The starting design was a helical minibinder of 84 residues, modelled against an amidohydrolase family protein from Teredinibacter turnerae. All the structures and binding outcomes described here are computational predictions, and none comes from an assay.

Target sequence: MIDTHAHLLTNAQLREIFPPGTALPGDISQAELVRLGNVCGVQKFITVQSQESEEDTETLLCNAVVHSQVVGVIGWLNLTADSAVNQLNQWLTDYPDYLLGIRPMLQHMKDENWILQPGCSPALREMSRQQLCFEALVYPRHLKALTTLADRYPELTIVVNHAAKPNIAADEFNIWYRQITDLALRSNVVCKYSGLFTEANHSSKISLAAQIQPYSRVLCNAFGEDRLLWGSDWPVLTAAAEYIHWHHAAKIQIKRYLGQNAVDKIFGGNAVKLYPIRAGIQNHHPLPSQSAYQRV

Starting binder sequence: MSFRDVIEELRRAADEGEFDRAAMMEILAGIKNSAGFRRKDRKAEQRFQRLQQAIRGKDKISAEDLAIALIKLFRAAARAERRQ

Computed backbone of the complex, before any changes:
Amino acid sequence: MIDTHAHLLTNAQLREIFPPGTALPGDISQAELVRLGNVCGVQKFITVQSQESEEDTETLLCNAVVHSQVVGVIGWLNLTADSAVNQLNQWLTDYPDYLLGIRPMLQHMKDENWILQPGCSPALREMSRQQLCFEALVYPRHLKALTTLADRYPELTIVVNHAAKPNIAADEFNIWYRQITDLALRSNVVCKYSGLFTEANHSSKISLAAQIQPYSRVLCNAFGEDRLLWGSDWPVLTAAAEYIHWHHAAKIQIKRYLGQNAVDKIFGGNAVKLYPIRAGIQNHHPLPSQSAYQRV
Amino acid sequence: MSFRDVIEELRRAADEGEFDRAAMMEILAGIKNSAGFRRKDRKAEQRFQRLQQAIRGKDKISAEDLAIALIKLFRAAARAERRQ
Repeated sequence: MIDTHAHLLTNAQLREIFPPGTALPGDISQAELVRLGNVCGVQKFITVQSQESEEDTETLLCNAVVHSQVVGVIGWLNLTADSAVNQLNQWLTDYPDYLLGIRPMLQHMKDENWILQPGCSPALREMSRQQLCFEALVYPRHLKALTTLADRYPELTIVVNHAAKPNIAADEFNIWYRQITDLALRSNVVCKYSGLFTEANHSSKISLAAQIQPYSRVLCNAFGEDRLLWGSDWPVLTAAAEYIHWHHAAKIQIKRYLGQNAVDKIFGGNAVKLYPIRAGIQNHHPLPSQSAYQRV
Repeated sequence: MSFRDVIEELRRAADEGEFDRAAMMEILAGIKNSAGFRRKDRKAEQRFQRLQQAIRGKDKISAEDLAIALIKLFRAAARAERRQ
């Protein structure tokens, strides 16, 4: 199985995400992520940017080079920068088969249409040409802009993070339902089945699994077995649930609406098809030829 | 060491949480002697000196952080060589 959405955070970085005064989880190390994944039969991870920094993205890429459990990276780049296309191509040259996509943090932007500006076009066209995914970290208010983006760039794979973070705690289902189902009519849009427990009411008598069930049904019907990806969002997840609890609940709900074959696809097989992950990413991928010896 | 041997050593160090100081110094020396390493570049020299001090035990560094830093320095040198 593949976890398509994990973060490598410091305690200080996680503190900034958690509400003030909320206790942090104990161990948020990469070793703990791998241990929790192994308990669930999850052996491979995609790491996702958490910092708006090219240096942080290169650190994640280097981490993937040294850790065989990390099959790729979703990086960060300012898509409006004059240097954006050159930086993309530099990473693709230096870290072949490790960069899977780019995630600008749209949820932090006041302009819901920021991604549609002409300044993003050169980088978005290069990502499409290089078969890099665009990862959309958004709220429901951005879904109309993502629909326009999907229509404008039909060759660009758009991966909606966390189902666009529907406000489950406030029961804001109907607007999200209409917008996510309209977006899902575009065949180049994929959804990460992740982050739903975070959006639920943690003080409710209704279980987290019961609260998310109507949203899981919509996502299964709208995207189907071929356009959903499971992700943990660990360690951010720990504000709401344990890794093992979310993994178990997610499997039960996918199996309920789509069956067991869909579990195998959504928890691994789809990531291999949708991301530029190659068969040689296991421990048997050949190193560079003897000519590289002269450079060291 | 070959490039393959370098990457395998860095992976081993990151996985084990320990590193062989002599092996890390050999890798760092290989990078410094590469055609892409620019001795007159003040930033490259500062990065080299920081890693050399860390490998010698003058600063605390995890085996993972050392492996990442050496890969970054290697990639910077490879980029500079390609521009020549």

The binder met the target with its first and fourth helices. On helix 1, F3, R4 and I7 lay against L287 and P288 in a loop near the target's C-terminus, while R11 and A14 reached the target's V65 and V66. On helix 4, E64, I68, I71 and K72 followed the target's surface from T59 to H67. Farther along, the binder's R75, R79 and R82 gathered around the target's acidic D94.

## Step 1: I7→K, L10→A and R79→E

With I7→K, L10→A and R79→E applied together, predicted binding dropped sharply. The variant could not be placed on the target with confidence, so only its old contacts can guide us.

In helix 1, I7 had rested against the target's L287, and L10 had grazed its V66. In helix 4, R79 had formed salt bridges with the target's E58 and D94. A lysine beside a leucine and a glutamate facing acids both seem poor matches, but the loss cannot be assigned to any one mutation. The starting design was kept.

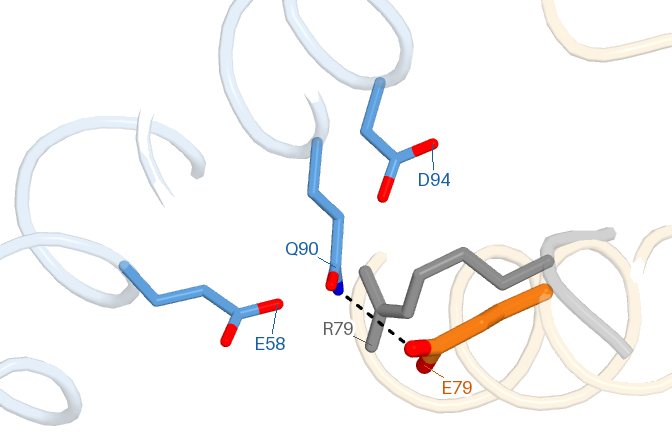
R79→E near the target's E58, Q90 and D94, with the old side chain in gray, the new one in orange and target residues in blue. Here and below, any dashes link polar atoms that lie close in one sampled model; a bond that most other predictions lack is treated as absent in the text.

## Step 2: I71→L

The I71→L variant was predicted to bind more strongly. This helix 4 position nestled against the target's C62 and V65 both before and after the mutation, so the contacts alone do not explain the gain. Leucine is as large and nonpolar as isoleucine, but it branches farther from the backbone and favors helices more, which may have improved the fit. This variant became the best design so far.

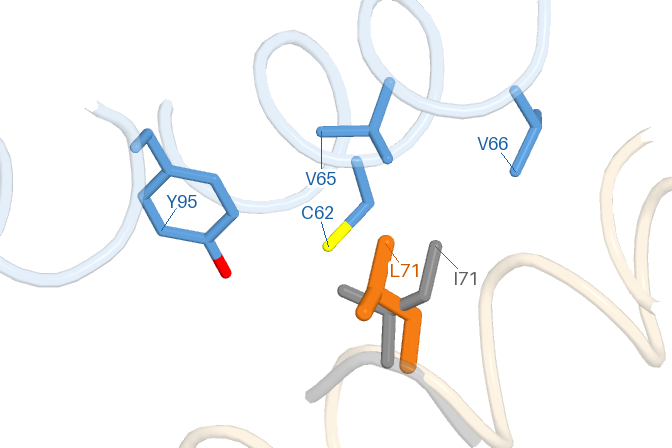
I71→L beside the target's C62, V65, V66 and Y95.

## Step 3: R4→Y

The computed verdict on R4→Y was essentially unchanged binding. In helix 1, the arginine had leaned on the target's L287, whereas the tyrosine only brushed L287 and H285. Losing the charge and loosening the contact made little difference, suggesting that this position contributed little. R4 was retained.

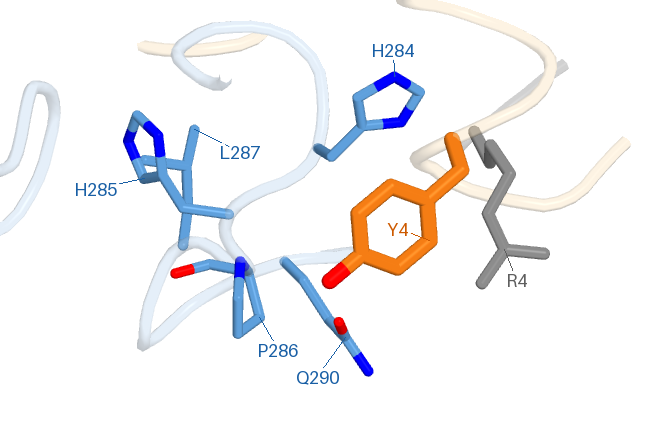
R4→Y next to the target's H285, P286, L287 and Q290.

## Step 4: S34→L

The S34→L variant gained predicted affinity. S34, in a binder loop, had no lasting contact with the target, while the leucine just reached the target's A292 and Y293. A larger nonpolar side chain could shield part of the tyrosine ring from water, although such a light touch may not be the whole explanation. L34 joined L71 in the best design so far.

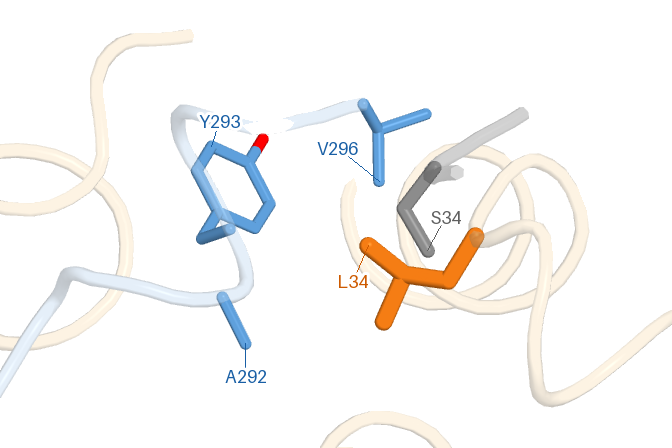
S34→L near the target's A292, Y293 and V296.

## Step 5: I7→A

When I7→A was applied, predicted binding went down. The helix 1 isoleucine had fitted against the target's L287 and P288, but alanine reached neither and only grazed the target's V65. The binder shifted, separating its F3 from the target's P288 and its R11 from the target's Y98 and H285.

The nonpolar bulk of I7 therefore seemed to help seat the whole helix. The mutation was discarded.

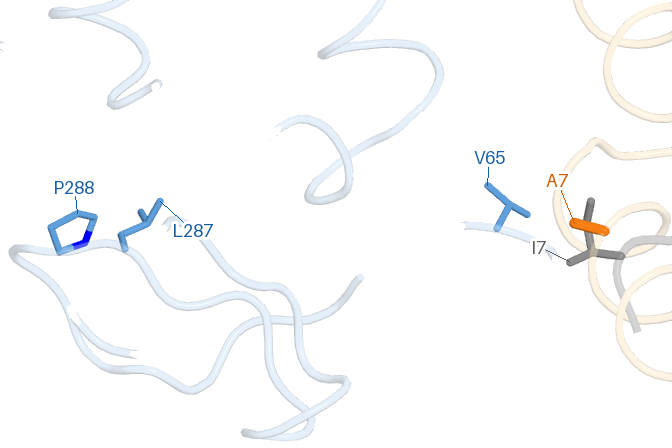
I7→A with the target's V65, L287 and P288.

## Step 6: S2→T, R4→Y and I68→V

The variant combining S2→T, R4→Y and I68→V was expected to bind about as strongly as the best design so far. Near the binder's N-terminus, T2 exchanged a faint contact with the target's Y293 for one with V296, and Y4 turned from the target's L287 to hydrogen-bond with Q290. In helix 4, the smaller V68 still met the target's C62 and N63.

The target's V66 also traded contact with the binder's A14 for contact with its A67. These rearrangements, even with a new hydrogen bond, brought no net benefit, and none of the mutations was kept.

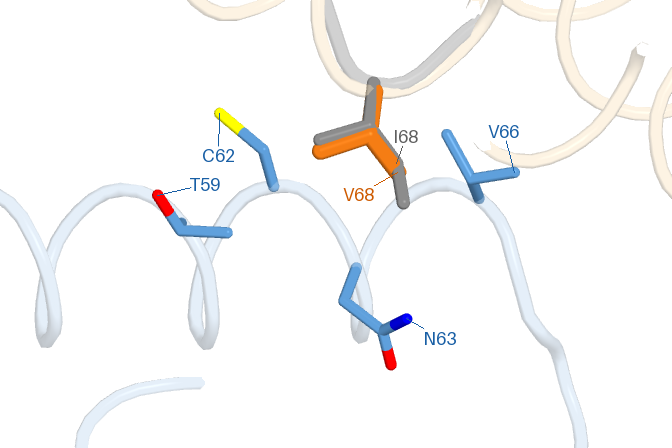
I68→V beside the target's T59, C62, N63 and V66.

## Step 7: R11→H

For R11→H, the computed verdict was greatly reduced binding. In the best design so far, this helix 1 arginine hydrogen-bonded to the target's backbone at V65, H285 and P286, and to the side chains of Y98 and H285. It thus tied together separate stretches of the target. Histidine kept only the bond to V65.

The binder moved, with its F3 leaving the target's P288 for D94 and Y95, and its A14 and L71 coming away from the target's V66 and C62, respectively. Histidine probably lacked the reach and the hydrogen-bond donors to hold the original arrangement. R11 stayed.

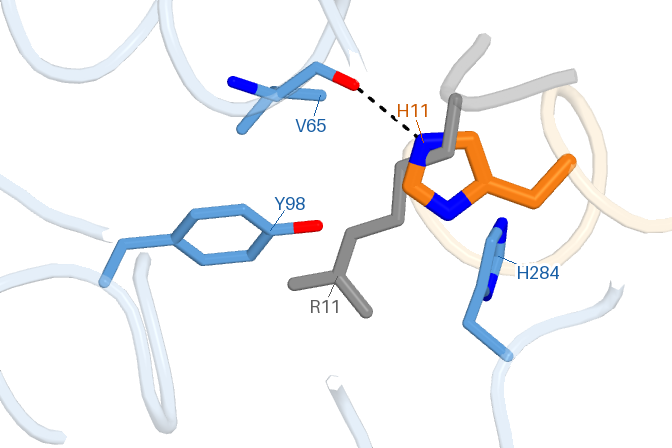
R11→H with the target's V65, Y98 and H284, the old binder being superimposed on the new pose.

## Step 8: R47→M, E64→N and R75→I

The variant carrying R47→M, E64→N and R75→I gained affinity in the prediction. In helix 3, M47 gave up the arginine's marginal contact with the target's E55. In helix 4, N64 preserved the hydrogen bond to the target's H67. I75 lost the arginine's bonds to the target's backbone at D94 and S289, but stayed against D94 and Y95 and added contact with P288.

Elsewhere, the binder's R79 gained a hydrogen bond to the target's Q90, while its R11 lost the one to Y98. A nonpolar side chain between tyrosine and proline rings is a plausible source of the improvement, but no mutation here was tested alone. All three were carried into the best design so far.

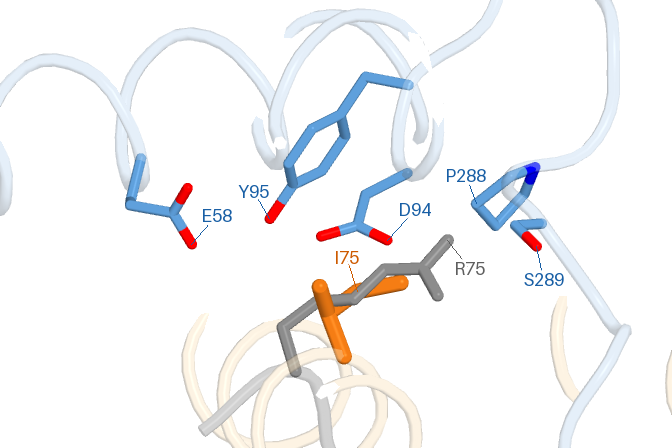
R75→I among the target's E58, D94, Y95, P288 and S289.

## Step 9: D65→E

With D65→E in place, predicted binding stayed flat. Although this position lay in helix 4, neither residue made steady contact with the target. Lengthening an acidic side chain that had no partner across the interface apparently mattered little, and D65 was retained.

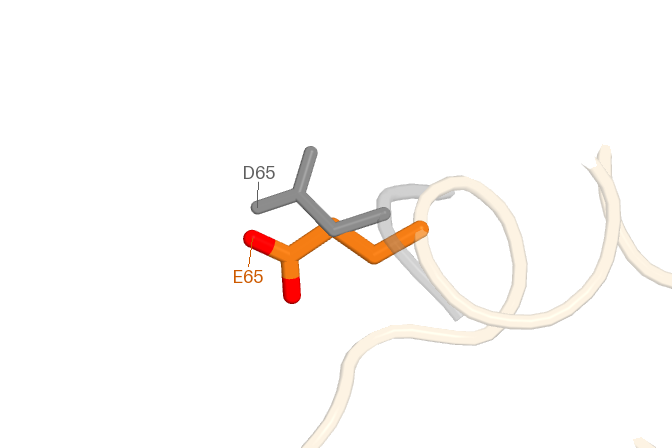
D65→E, with no target residue close enough to be drawn.

## Step 10: E81→R

The E81→R variant was predicted to bind about as strongly as before. In the best design so far, E81 near the end of helix 4 lay against the target's A292, and the arginine found no stable partner. Tolerance of both a charge reversal and a lost contact suggested a peripheral position. The mutation was not adopted.

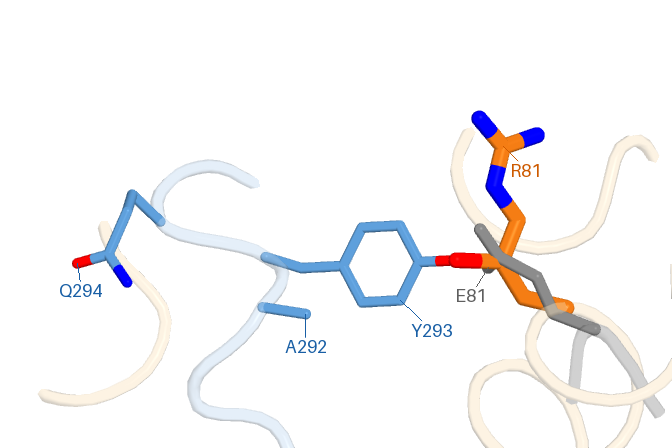
E81→R near the target's A292, Y293 and Q294.

## Step 11: R4→Y, I68→V and K72→H

The modelled verdict on R4→Y, I68→V and K72→H together was reduced binding. Y4 and V68 maintained the existing contacts with the target's L287 and N63. In helix 4, K72 had made a salt bridge to the target's E55 and a hydrogen bond to its T59. Histidine lost both, merely resting against the target's E58 and C62.

The other two mutations had been tolerated in step 6, which made K72→H the likeliest cause, though it was not isolated. A shorter, mostly neutral histidine is a poor substitute for lysine beside an acid. The best design so far was unchanged.

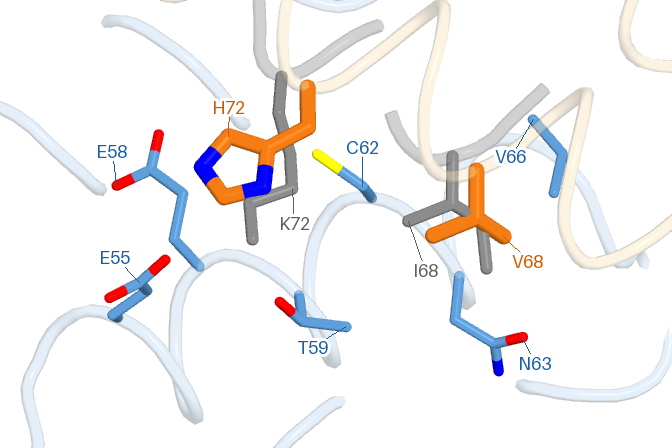
K72→H and I68→V with the target's E55, E58, T59, C62, N63 and V66.

## Step 12: M1→P, I68→V and K72→H

The variant with M1→P, I68→V and K72→H lost predicted affinity. The binder's first residue stayed clear of the target in either form, and V68 still met the target's N63. H72 again lacked the lysine's bonds to the target's E55 and T59, and the binder's F3 also lost contact with the target's L287 and Y293.

The repeated loss strengthened the case for lysine at position 72, although I68→V was present both times and could have contributed. These mutations were dropped.

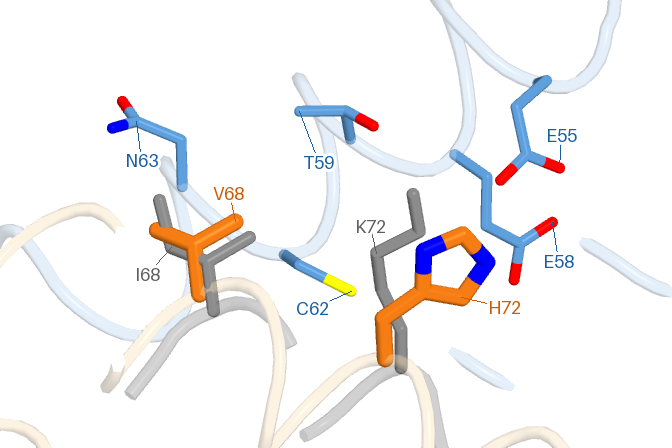
K72→H and I68→V beside the target's E55, E58, T59, C62 and N63.

## Step 13: S2→T

Applying S2→T alone left predicted binding about level. At the binder's N-terminus, serine had skimmed the target's Y293, and threonine skimmed its R295 instead. The binder's R79 meanwhile lost its hydrogen bond to the target's Q90 and settled against D94. As in step 6, an extra methyl group at the fringe of the interface seemed to offer little, so S2 remained.

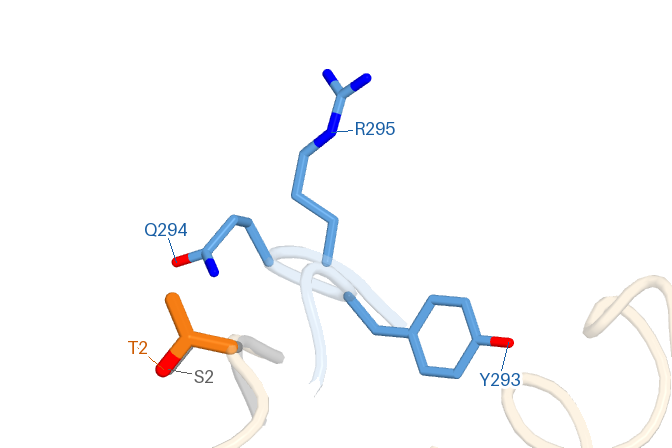
S2→T near the target's Y293, Q294 and R295.

## Step 14: R11→K, E81→L and R83→W

The variant combining R11→K, E81→L and R83→W was expected to bind less strongly. K11 still touched the target's V66 but made none of the arginine's hydrogen bonds to V65, H285 and P286. At the end of helix 4, L81 preserved contact with the target's A292, while W83 forfeited the arginine's hydrogen bond to the target's Q90.

The binder's I7 also slipped off the target's P288, and new contacts from its K72 and R82 to the target's T59 and T93 did not make up the difference. Step 7 pointed toward position 11, but this combination could not separate the causes. It was set aside.

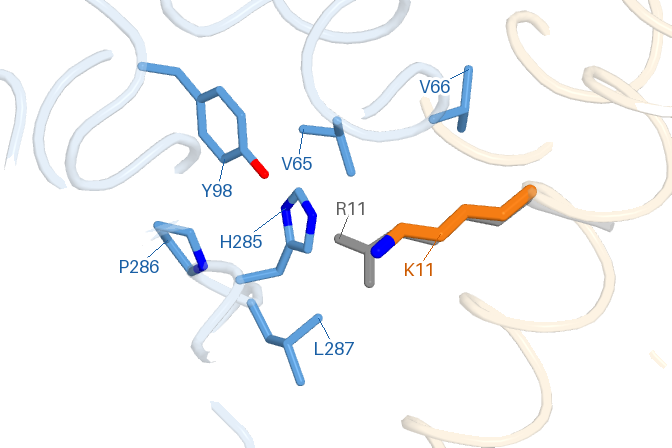
R11→K with the target's V65, V66, Y98, H285, P286 and L287.

## Step 15: F74→W

The computed verdict on F74→W was little change in binding. Both aromatic side chains reached from helix 4 to the target's Y293. The larger ring found no additional partner, and the binder's F3 lost contact with the target's L287. Phenylalanine appeared sufficient here and was kept.

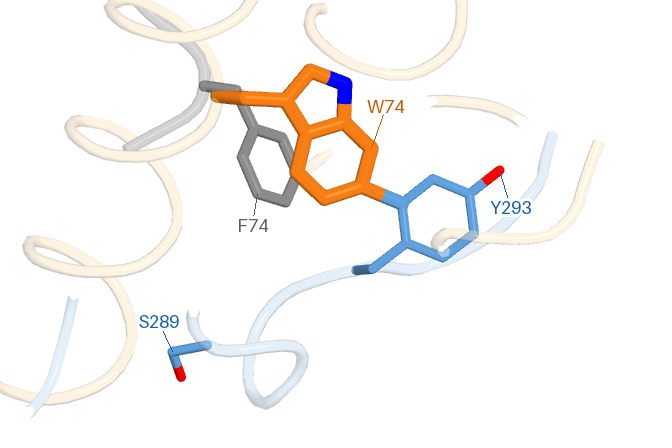
F74→W beside the target's S289 and Y293.

## Step 16: R11→K

The variant with R11→K alone lost predicted affinity. Lysine again lay against the target's V66 without the hydrogen bonds to V65, H285 and P286, and the binder's F3 and I7 both came away from the target's P288.

This mutation was therefore enough to weaken predicted binding without the others from step 14. Since lysine preserves the positive charge, arginine's advantage probably lay in its broad guanidinium group, which can donate hydrogen bonds in several directions at once. R11 was retained.

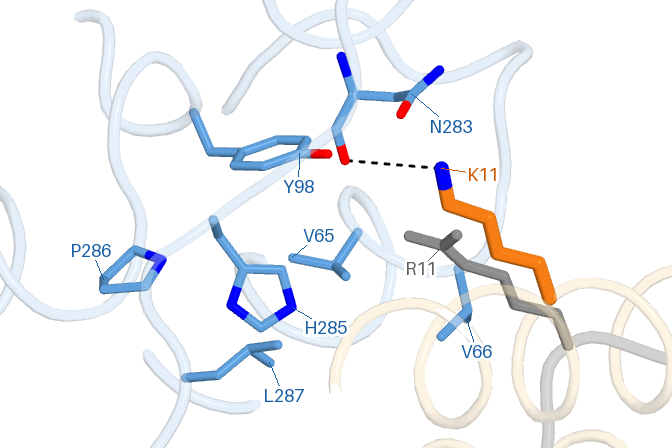
R11→K among the target's V65, V66, Y98, H285, P286 and L287.

## The resulting design

The best design overall emerged in step 8 and carried S34→L, R47→M, E64→N, I71→L and R75→I. It was predicted to bind far better than the starting design, with a confidently modelled interface.

Final binder sequence: MSFRDVIEELRRAADEGEFDRAAMMEILAGIKNLAGFRRKDRKAEQMFQRLQQAIRGKDKISANDLAIALLKLFIAAARAERRQ

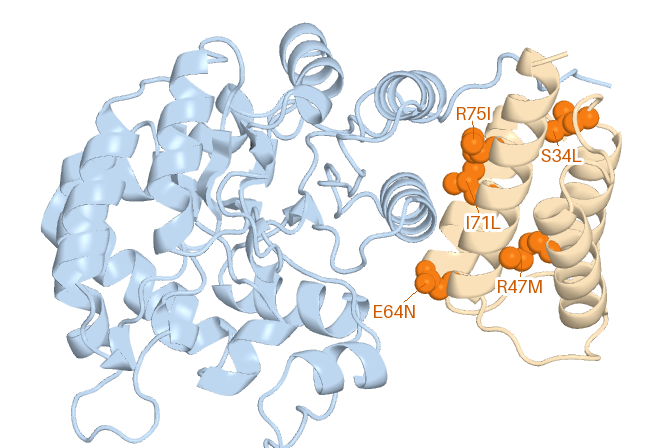
The whole final complex, with the target in pale blue, the binder in pale orange and the side chains that differ from the start as orange spheres.

## What this target wants from a binder

On helix 1, the predictions favored arginine at position 11, linking the target's backbone at V65, H285 and P286, and a substantial nonpolar side chain at position 7, lying with F3 against the target's L287 and P288. Histidine or lysine at 11 and alanine at 7 all weakened predicted binding and are best avoided.

On helix 4, they favored leucine at 71 against the target's C62 and V65. Isoleucine at 75, beside the target's Y95 and P288, belonged to a favorable combination with M47 and N64. The target's Y293 was met by an aromatic residue at binder position 74 and by leucine at loop position 34, which did better than serine.

The target's acids E55, E58 and D94 were paired with the binder's K72, R79 and R82. The predictions supported keeping those positive charges and avoiding histidine at 72 or glutamate at 79, though these mutations were tried only in combinations and R82 was never varied. Mutations at binder positions 2, 4, 65 and 81 made little difference on their own. Overall, the predictions favored well-fitted nonpolar side chains against the target's hydrophobic patches, with the polar anchors around them left intact.